Student: A methionine on a strand of YjhB, a NUDIX-family ADP-ribose pyrophosphatase from Actinomycetospora, meets all three helices of a 65-residue minibinder.

The target is: MFSTHAAGGVVVDPRGHVVVVSQRSRTWSLPKGHVEDGESVLGAARREIHEECGLADLDLVQELGSFSRMAVRRGLPEYKTITLFLFRSPTAPLAPLDPANPEARWVPAAEVPDLLSHPADGRFFREQALPLIGGAAR

The starting binder is: PEELFKKNPGKKLSKELLIAVLIPLMKATIEDVEYVEKHGGNIEGVIKQAKEQVKAFKNLVKLNQ

The two are predicted to dock like this:
């Protein structure tokens, strides 16, 4: 049984596309991962985005907030708290470095809520991220 | 519920604590169903998550027997 804190981001390019990543089971999520000991939440977000997407040129727009959901880790229940930041990025080729998340894609922001495998993630994106992207990224 | 997960990683849990884990699990599943009902979305994802959560809870119970 685990209680964990993950950090990551909604990364938007000038086209209004957002990066999503695929796990080994062909499920889609936003780039994120565990906040390590001694690491700031924003630092973890930048590191995880780089590891999962290959992106480093990220302009922080704002913190979007946090939400919690149940997940599974090592076959046991995990209570996961997720903090996400909104970043702007140039459109760039994606280069996932982490074998656990071997695929990354730019997708139109409007498609993201229904693509994400965890409904809580889609809900958060639709309510907290999409309004900011729709107004800004057109 | 968050405090229980933070303070007891990997340790055996009492029966009361096992039930305390089940309640948040059920609540999260209900919230996901209600969201998909209202907005549409990934119903397969909801079903998959519910199945995985039940399996994870069963594993937790086995570890505390």
């Amino acid at each position: 049984m685990f209680s964990t804190h993950a950090a990551g981001g909604v990364v938007v390019d000038p086209r209004g596309h957002v990066v999503v990543v695929s796990q080994r089971s062909r499920t889609w999520s936003l780039p994120k991962g565990h906040v390590e000991d001694g690491e700031s939440v924003l630092g973890a977000a930048r590191r995880e985005i780089h590891e999962e997407c290959g992106l480093a040129d990220l302009d922080l727009v704002q913190e979007l907030g946090s939400f919690s959901r149940m997940a599974v880790r090592r076959g046991l229940p995990e209570y996961k708290t997720i903090t996400l930041f909104l970043f702007r990025s140039p459109t760039a080729p994606l280069a996932p470095l982490d074998p656990a998340n071997p695929e990354a894609r730019w997708v139109p922001a409007a498609e993201v809520p229904d693509l994400l495998s965890h409904p809580a993630d889609g809900r958060f994106f639709r309510e907290q991220a999409l309004p900011l992207i729709g107004g800004a990224a057109r | 519920p968050e405090e229980l997960f933070k303070k007891n990683p990997g340790k055996k849990l009492s029966k009361e604590l096992l039930i305390a884990v089940l309640i948040p699990l059920m609540k999260a599943t209900i919230e996901d169903v209600e969201y998909v009902e209202k907005h549409g979305g990934n119903i397969e994802g909801v079903i998959k998550q519910a199945k995985e959560q039940v399996k994870a809870f069963k594993n937790l119970v086995k570890l505390n027997q």

Tutor: That is target M70. All structures and effects on binding here come from computation, not measurement. Each variant is built on the best design so far, the reference, and compared with it.

Student: What does Q49→D do in the binder's third helix?

Tutor: It is predicted to be harmless, and the reference stays. Glutamine packs against target H118 and hydrogen-bonds to it; the shorter aspartate keeps only the bond, at no apparent cost.

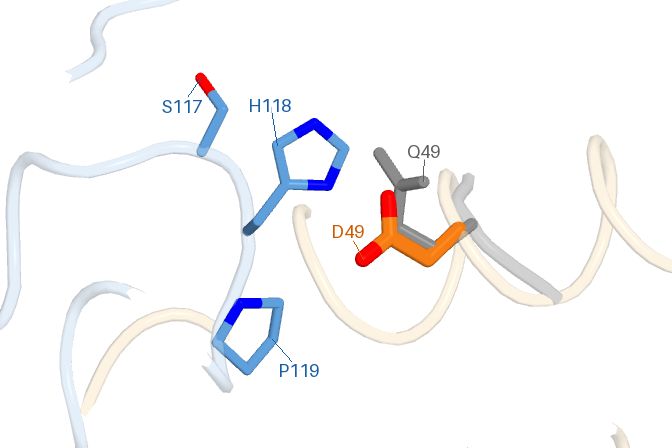
Q49→D, with the old side chain gray, the new one orange, and target S117, H118 and P119 blue. In every panel, a dashed line is a polar contact in that particular model; the discussion ignores those that don't recur across predictions.

Student: And G45→F, a turn away?

Tutor: That is predicted to be helpful and becomes the reference. Glycine only grazes target S117, whereas phenylalanine lies against S117, H118 and P119. The newly covered surface probably outweighs binder Q49 losing its hold on H118.

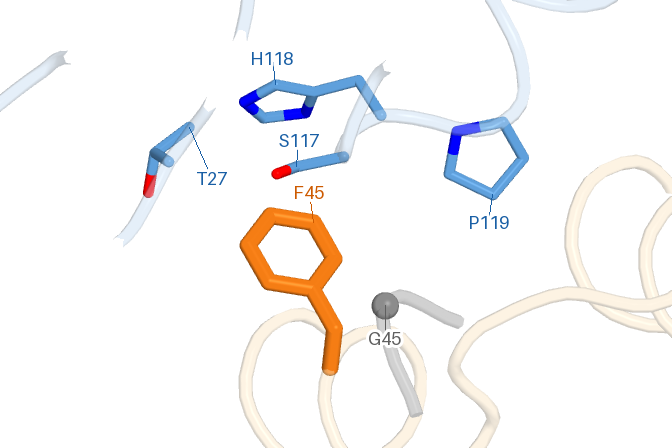
G45→F beside target T27, S117, H118 and P119.

Student: What about P9→E + Y35→E + L63→E?

Tutor: Together they are predicted to be advantageous, and all carry forward. In the binder's second helix, E35 replaces a hydrogen bond to target R126 with a salt bridge, still touching P119 and R123. Binder loop residue 9 newly reaches target F2, while position 63 stays against target L76. An acid suits those arginines, but no single change can take the credit.

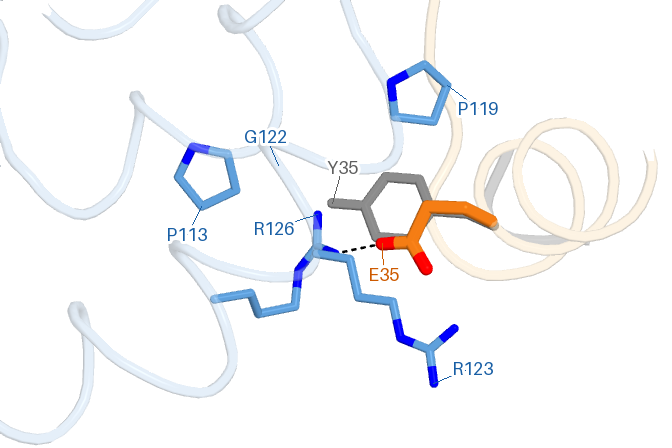
Y35→E near target P119, R123 and R126.

Student: How does A28→S fare in the second helix?

Tutor: It is predicted to be helpful, so the reference takes it. Both side chains rest against target M70, and the contacts leave the gain unexplained.

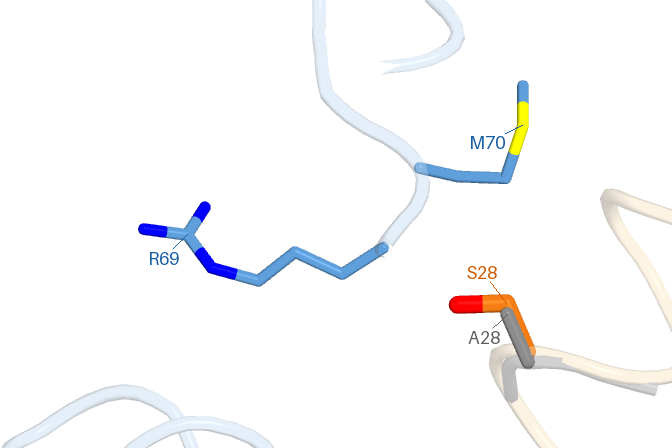
A28→S beside target R69 and M70.

Student: And E2→A + Q49→E + Q53→F?

Tutor: The set is predicted to be tolerated, but isn't kept. Binder F53 trades hydrogen bonds to the backbone of target M70 and A71 for packing that extends to V72. Binder E49 hydrogen-bonds to target H118, and A2 stays on target Y79. Elsewhere, gains on the second helix may offset losses around the first.

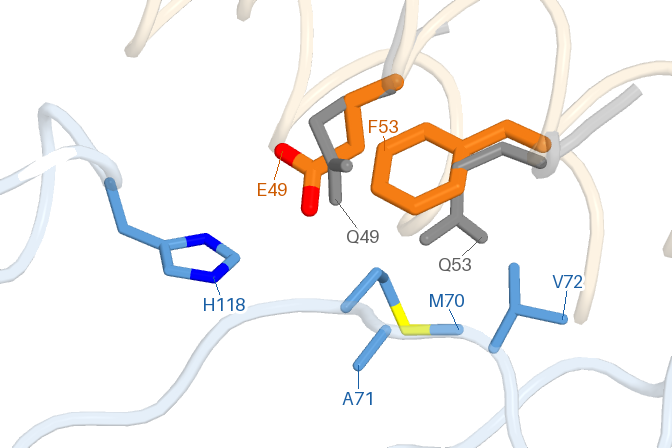
Q53→F + Q49→E with target M70, A71, V72 and H118.

Student: What does A20→E do?

Tutor: It is predicted to be harmless, leaving the reference unchanged. Neither residue at this second-helix position makes lasting contact with the target.

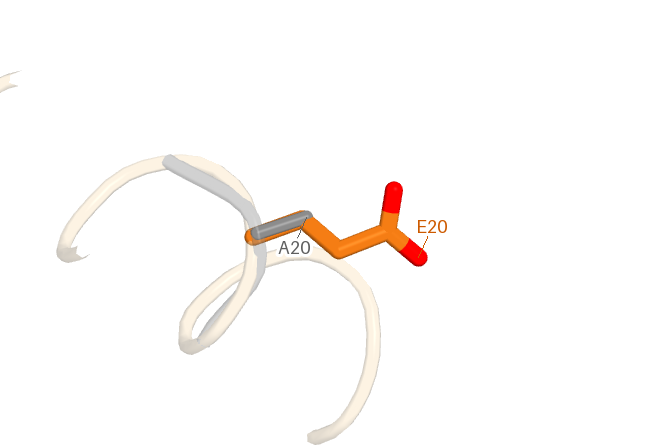
A20→E, with no target residue near enough to draw.

Student: How about F5→Y + E31→L + D32→R?

Tutor: That variant is predicted to be severely damaging and is dropped. It has no reliable placement, so only the old contacts offer clues. Binder F5, on the first helix, nestles among target residues including M1, F2, M70, P77 and Y79, where a hydroxyl may fit poorly. Binder D32 touches target P119, and arginine there might be repelled by target R123. Position 31 has no stable contact in the reference. The cause can't be isolated.

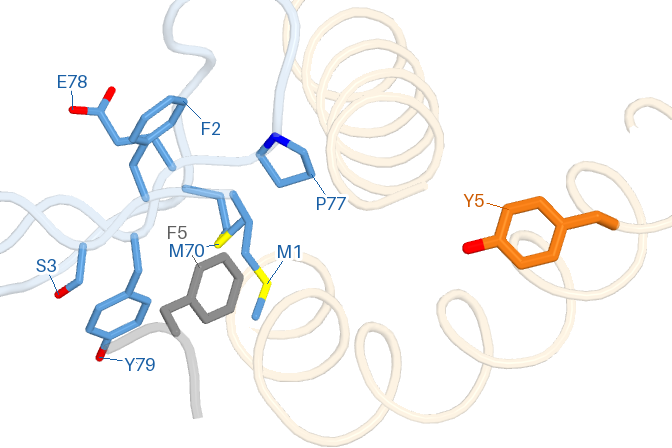
F5→Y, laid onto the reference's pose, among target M1, F2, M70, P77 and Y79.

Student: And P1→L + E2→D + A56→S?

Tutor: These are predicted to be harmful and are set aside. On the third helix, S56 meets target V72, L76 and P77 just as alanine does, perhaps stranding a hydroxyl in a greasy patch. But binder D2 also swaps target Y79 for a hydrogen bond to S3, and binder F5 loses some packing. Position 1 stays on Y79.

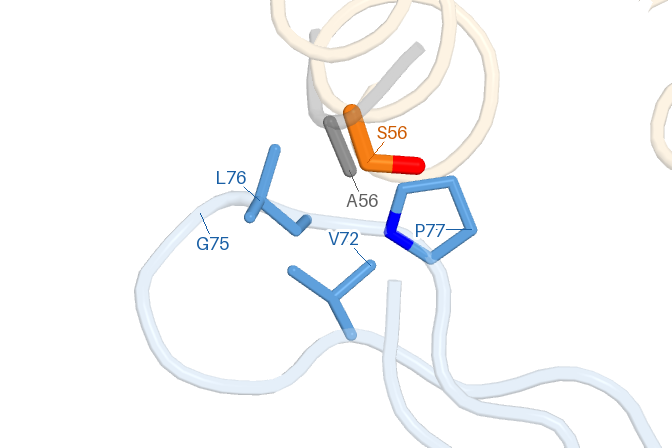
A56→S facing target V72, G75, L76 and P77.

Student: What happens with E2→A + Q49→E + K55→E?

Tutor: They are predicted to be tolerated, and the reference stands. Before and after, binder position 2 rests on target Y79, 49 merely brushes target H118, and 55 has no lasting partner.

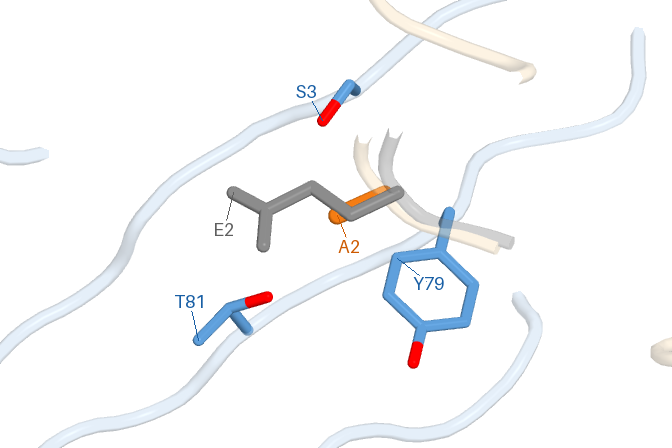
E2→A near target S3, Y79 and T81.

Student: And P24→V + Q49→E + Q53→F?

Tutor: This combination is predicted to be advantageous and becomes the reference. Valine packs against target M70, which proline only skims, and binder V21 and L25 gain contact with target P77. Again binder F53 covers target M70, A71 and V72, and E49 bonds to target H118. That pair gives no gain alongside E2→A, which points toward V24, perhaps because it also suits the second helix better than proline. Still, valine is never tested alone.

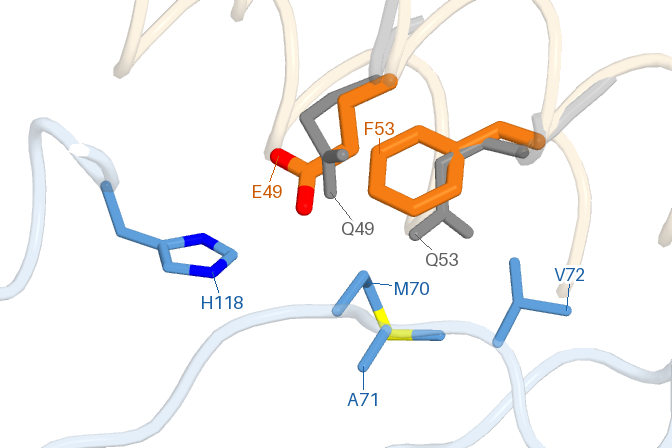
Q53→F + Q49→E against target M70, A71, V72 and H118.

Student: What of P1→A + E49→D + E63→K?

Tutor: The trio is predicted to be harmless and isn't adopted. Binder positions 1 and 63 keep touching target Y79 and L76, respectively, despite the charge reversal at 63. Position 49 loses its hydrogen bond to target H118, suggesting that bond matters little.

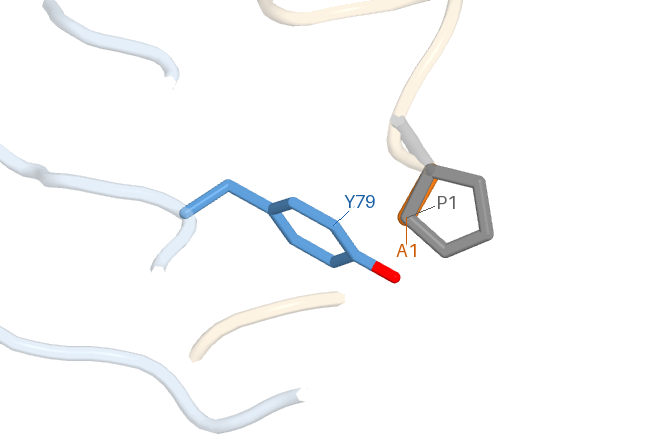
P1→A beside target Y79.

Student: How does E2→Y do?

Tutor: It is predicted to be tolerated, without displacing the reference. Tyrosine keeps target Y79, adds packing with S3 and T4, and hydrogen-bonds through its backbone to S3. Meanwhile binder F5 loses target F2, S3 and M70, so the effects may cancel.

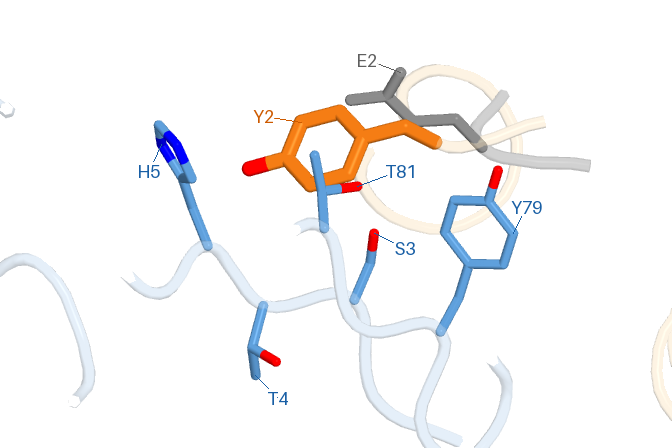
E2→Y near target S3, T4 and Y79.

Student: And D32→M?

Tutor: Methionine is predicted to be harmless, and the reference keeps aspartate. The longer side chain reaches target H118 as well as P119, but the extra contact brings no evident benefit.

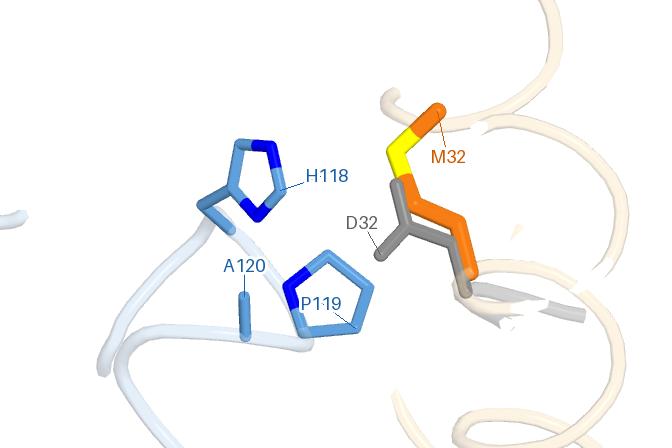
D32→M beside target H118, P119 and A120.

Student: What about E2→S + F5→L + E35→D?

Tutor: That set is predicted to be harmful and is discarded. Binder L5 retains target M1 and Y79 but loses F2, S3, M70 and P77. Binder D35 keeps the salt bridge to target R126 and exchanges packing against R123 for another bridge, while S2 stays on target Y79. An underfilled space at position 5 seems the likeliest cause, though it isn't isolated.

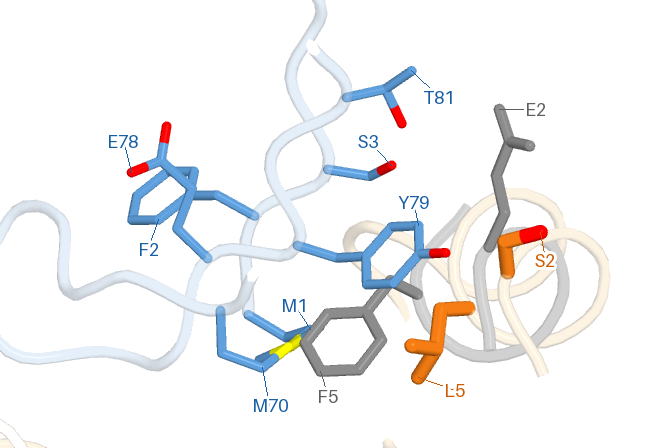
F5→L + E2→S among target M1, F2, S3, M70 and Y79.

Student: And N59→D, on the third helix?

Tutor: It is predicted to be damaging, so asparagine stays. Its amide hydrogen-bonds to the backbone of target G75, whereas aspartate hardly reaches G75 or L76. That backbone probably needs a donor, which a carboxylate lacks.

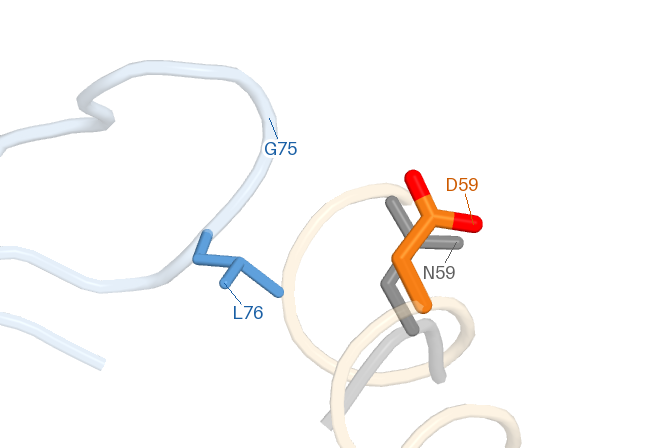
N59→D near target G75 and L76.

Student: How does K6→I + V36→A + A56→I fare?

Tutor: It is predicted to be very harmful and isn't kept. Binder I56 touches target G75 in addition to V72, L76 and P77, possibly wedging the partners apart, since binder N8 and L13 lose target M1. Binder A36 also gives up most of valine's contact with target P119, and either change could matter. Position 6 only grazes target S3 in both designs.

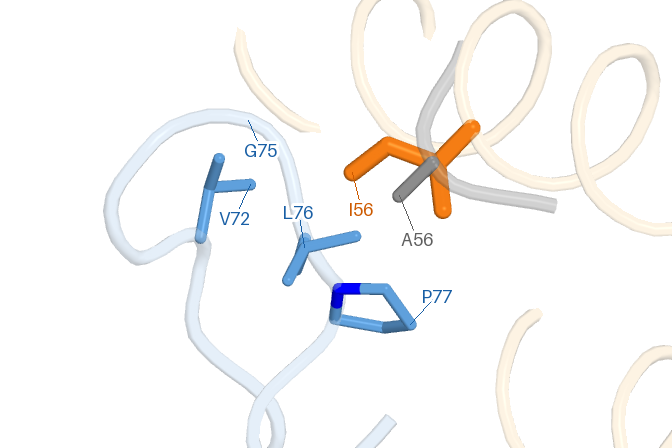
A56→I against target V72, G75, L76 and P77.

Student: Which design is best overall?

Tutor: The one carrying P9→E + P24→V + A28→S + Y35→E + G45→F + Q49→E + Q53→F + L63→E. It is predicted to be far better than the start, with a confidently modelled interface.

Its sequence is: PEELFKKNEGKKLSKELLIAVLIVLMKSTIEDVEEVEKHGGNIEFVIKEAKEFVKAFKNLVKENQ

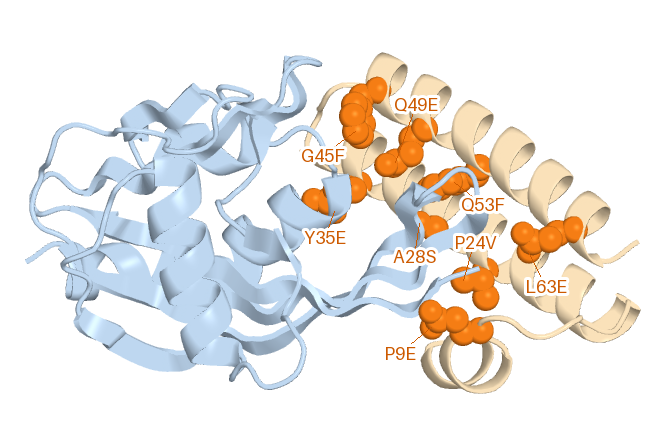
The final complex, with the target pale blue, the binder pale orange, and side chains that differ from the start as orange spheres.

Student: So what does this target want from a binder?

Tutor: The predictions favor nonpolar cover around target M70 and P77, supplied by binder F5, V24, L25 and F53. Single changes support phenylalanine at 45 against target S117 and H118, serine at 28 beside M70, and asparagine at 59 for the backbone of target G75. Combined changes suggest, less firmly, glutamate at 35 facing target R126, valine at 36 on target P119, and a small alanine at 56. Binder positions 2, 20 and 49 appear more forgiving. The predictions argue against aspartate at 59 and, tentatively, against replacing F5 with leucine or tyrosine, shrinking V36, placing arginine at 32, or making 56 polar or bulky.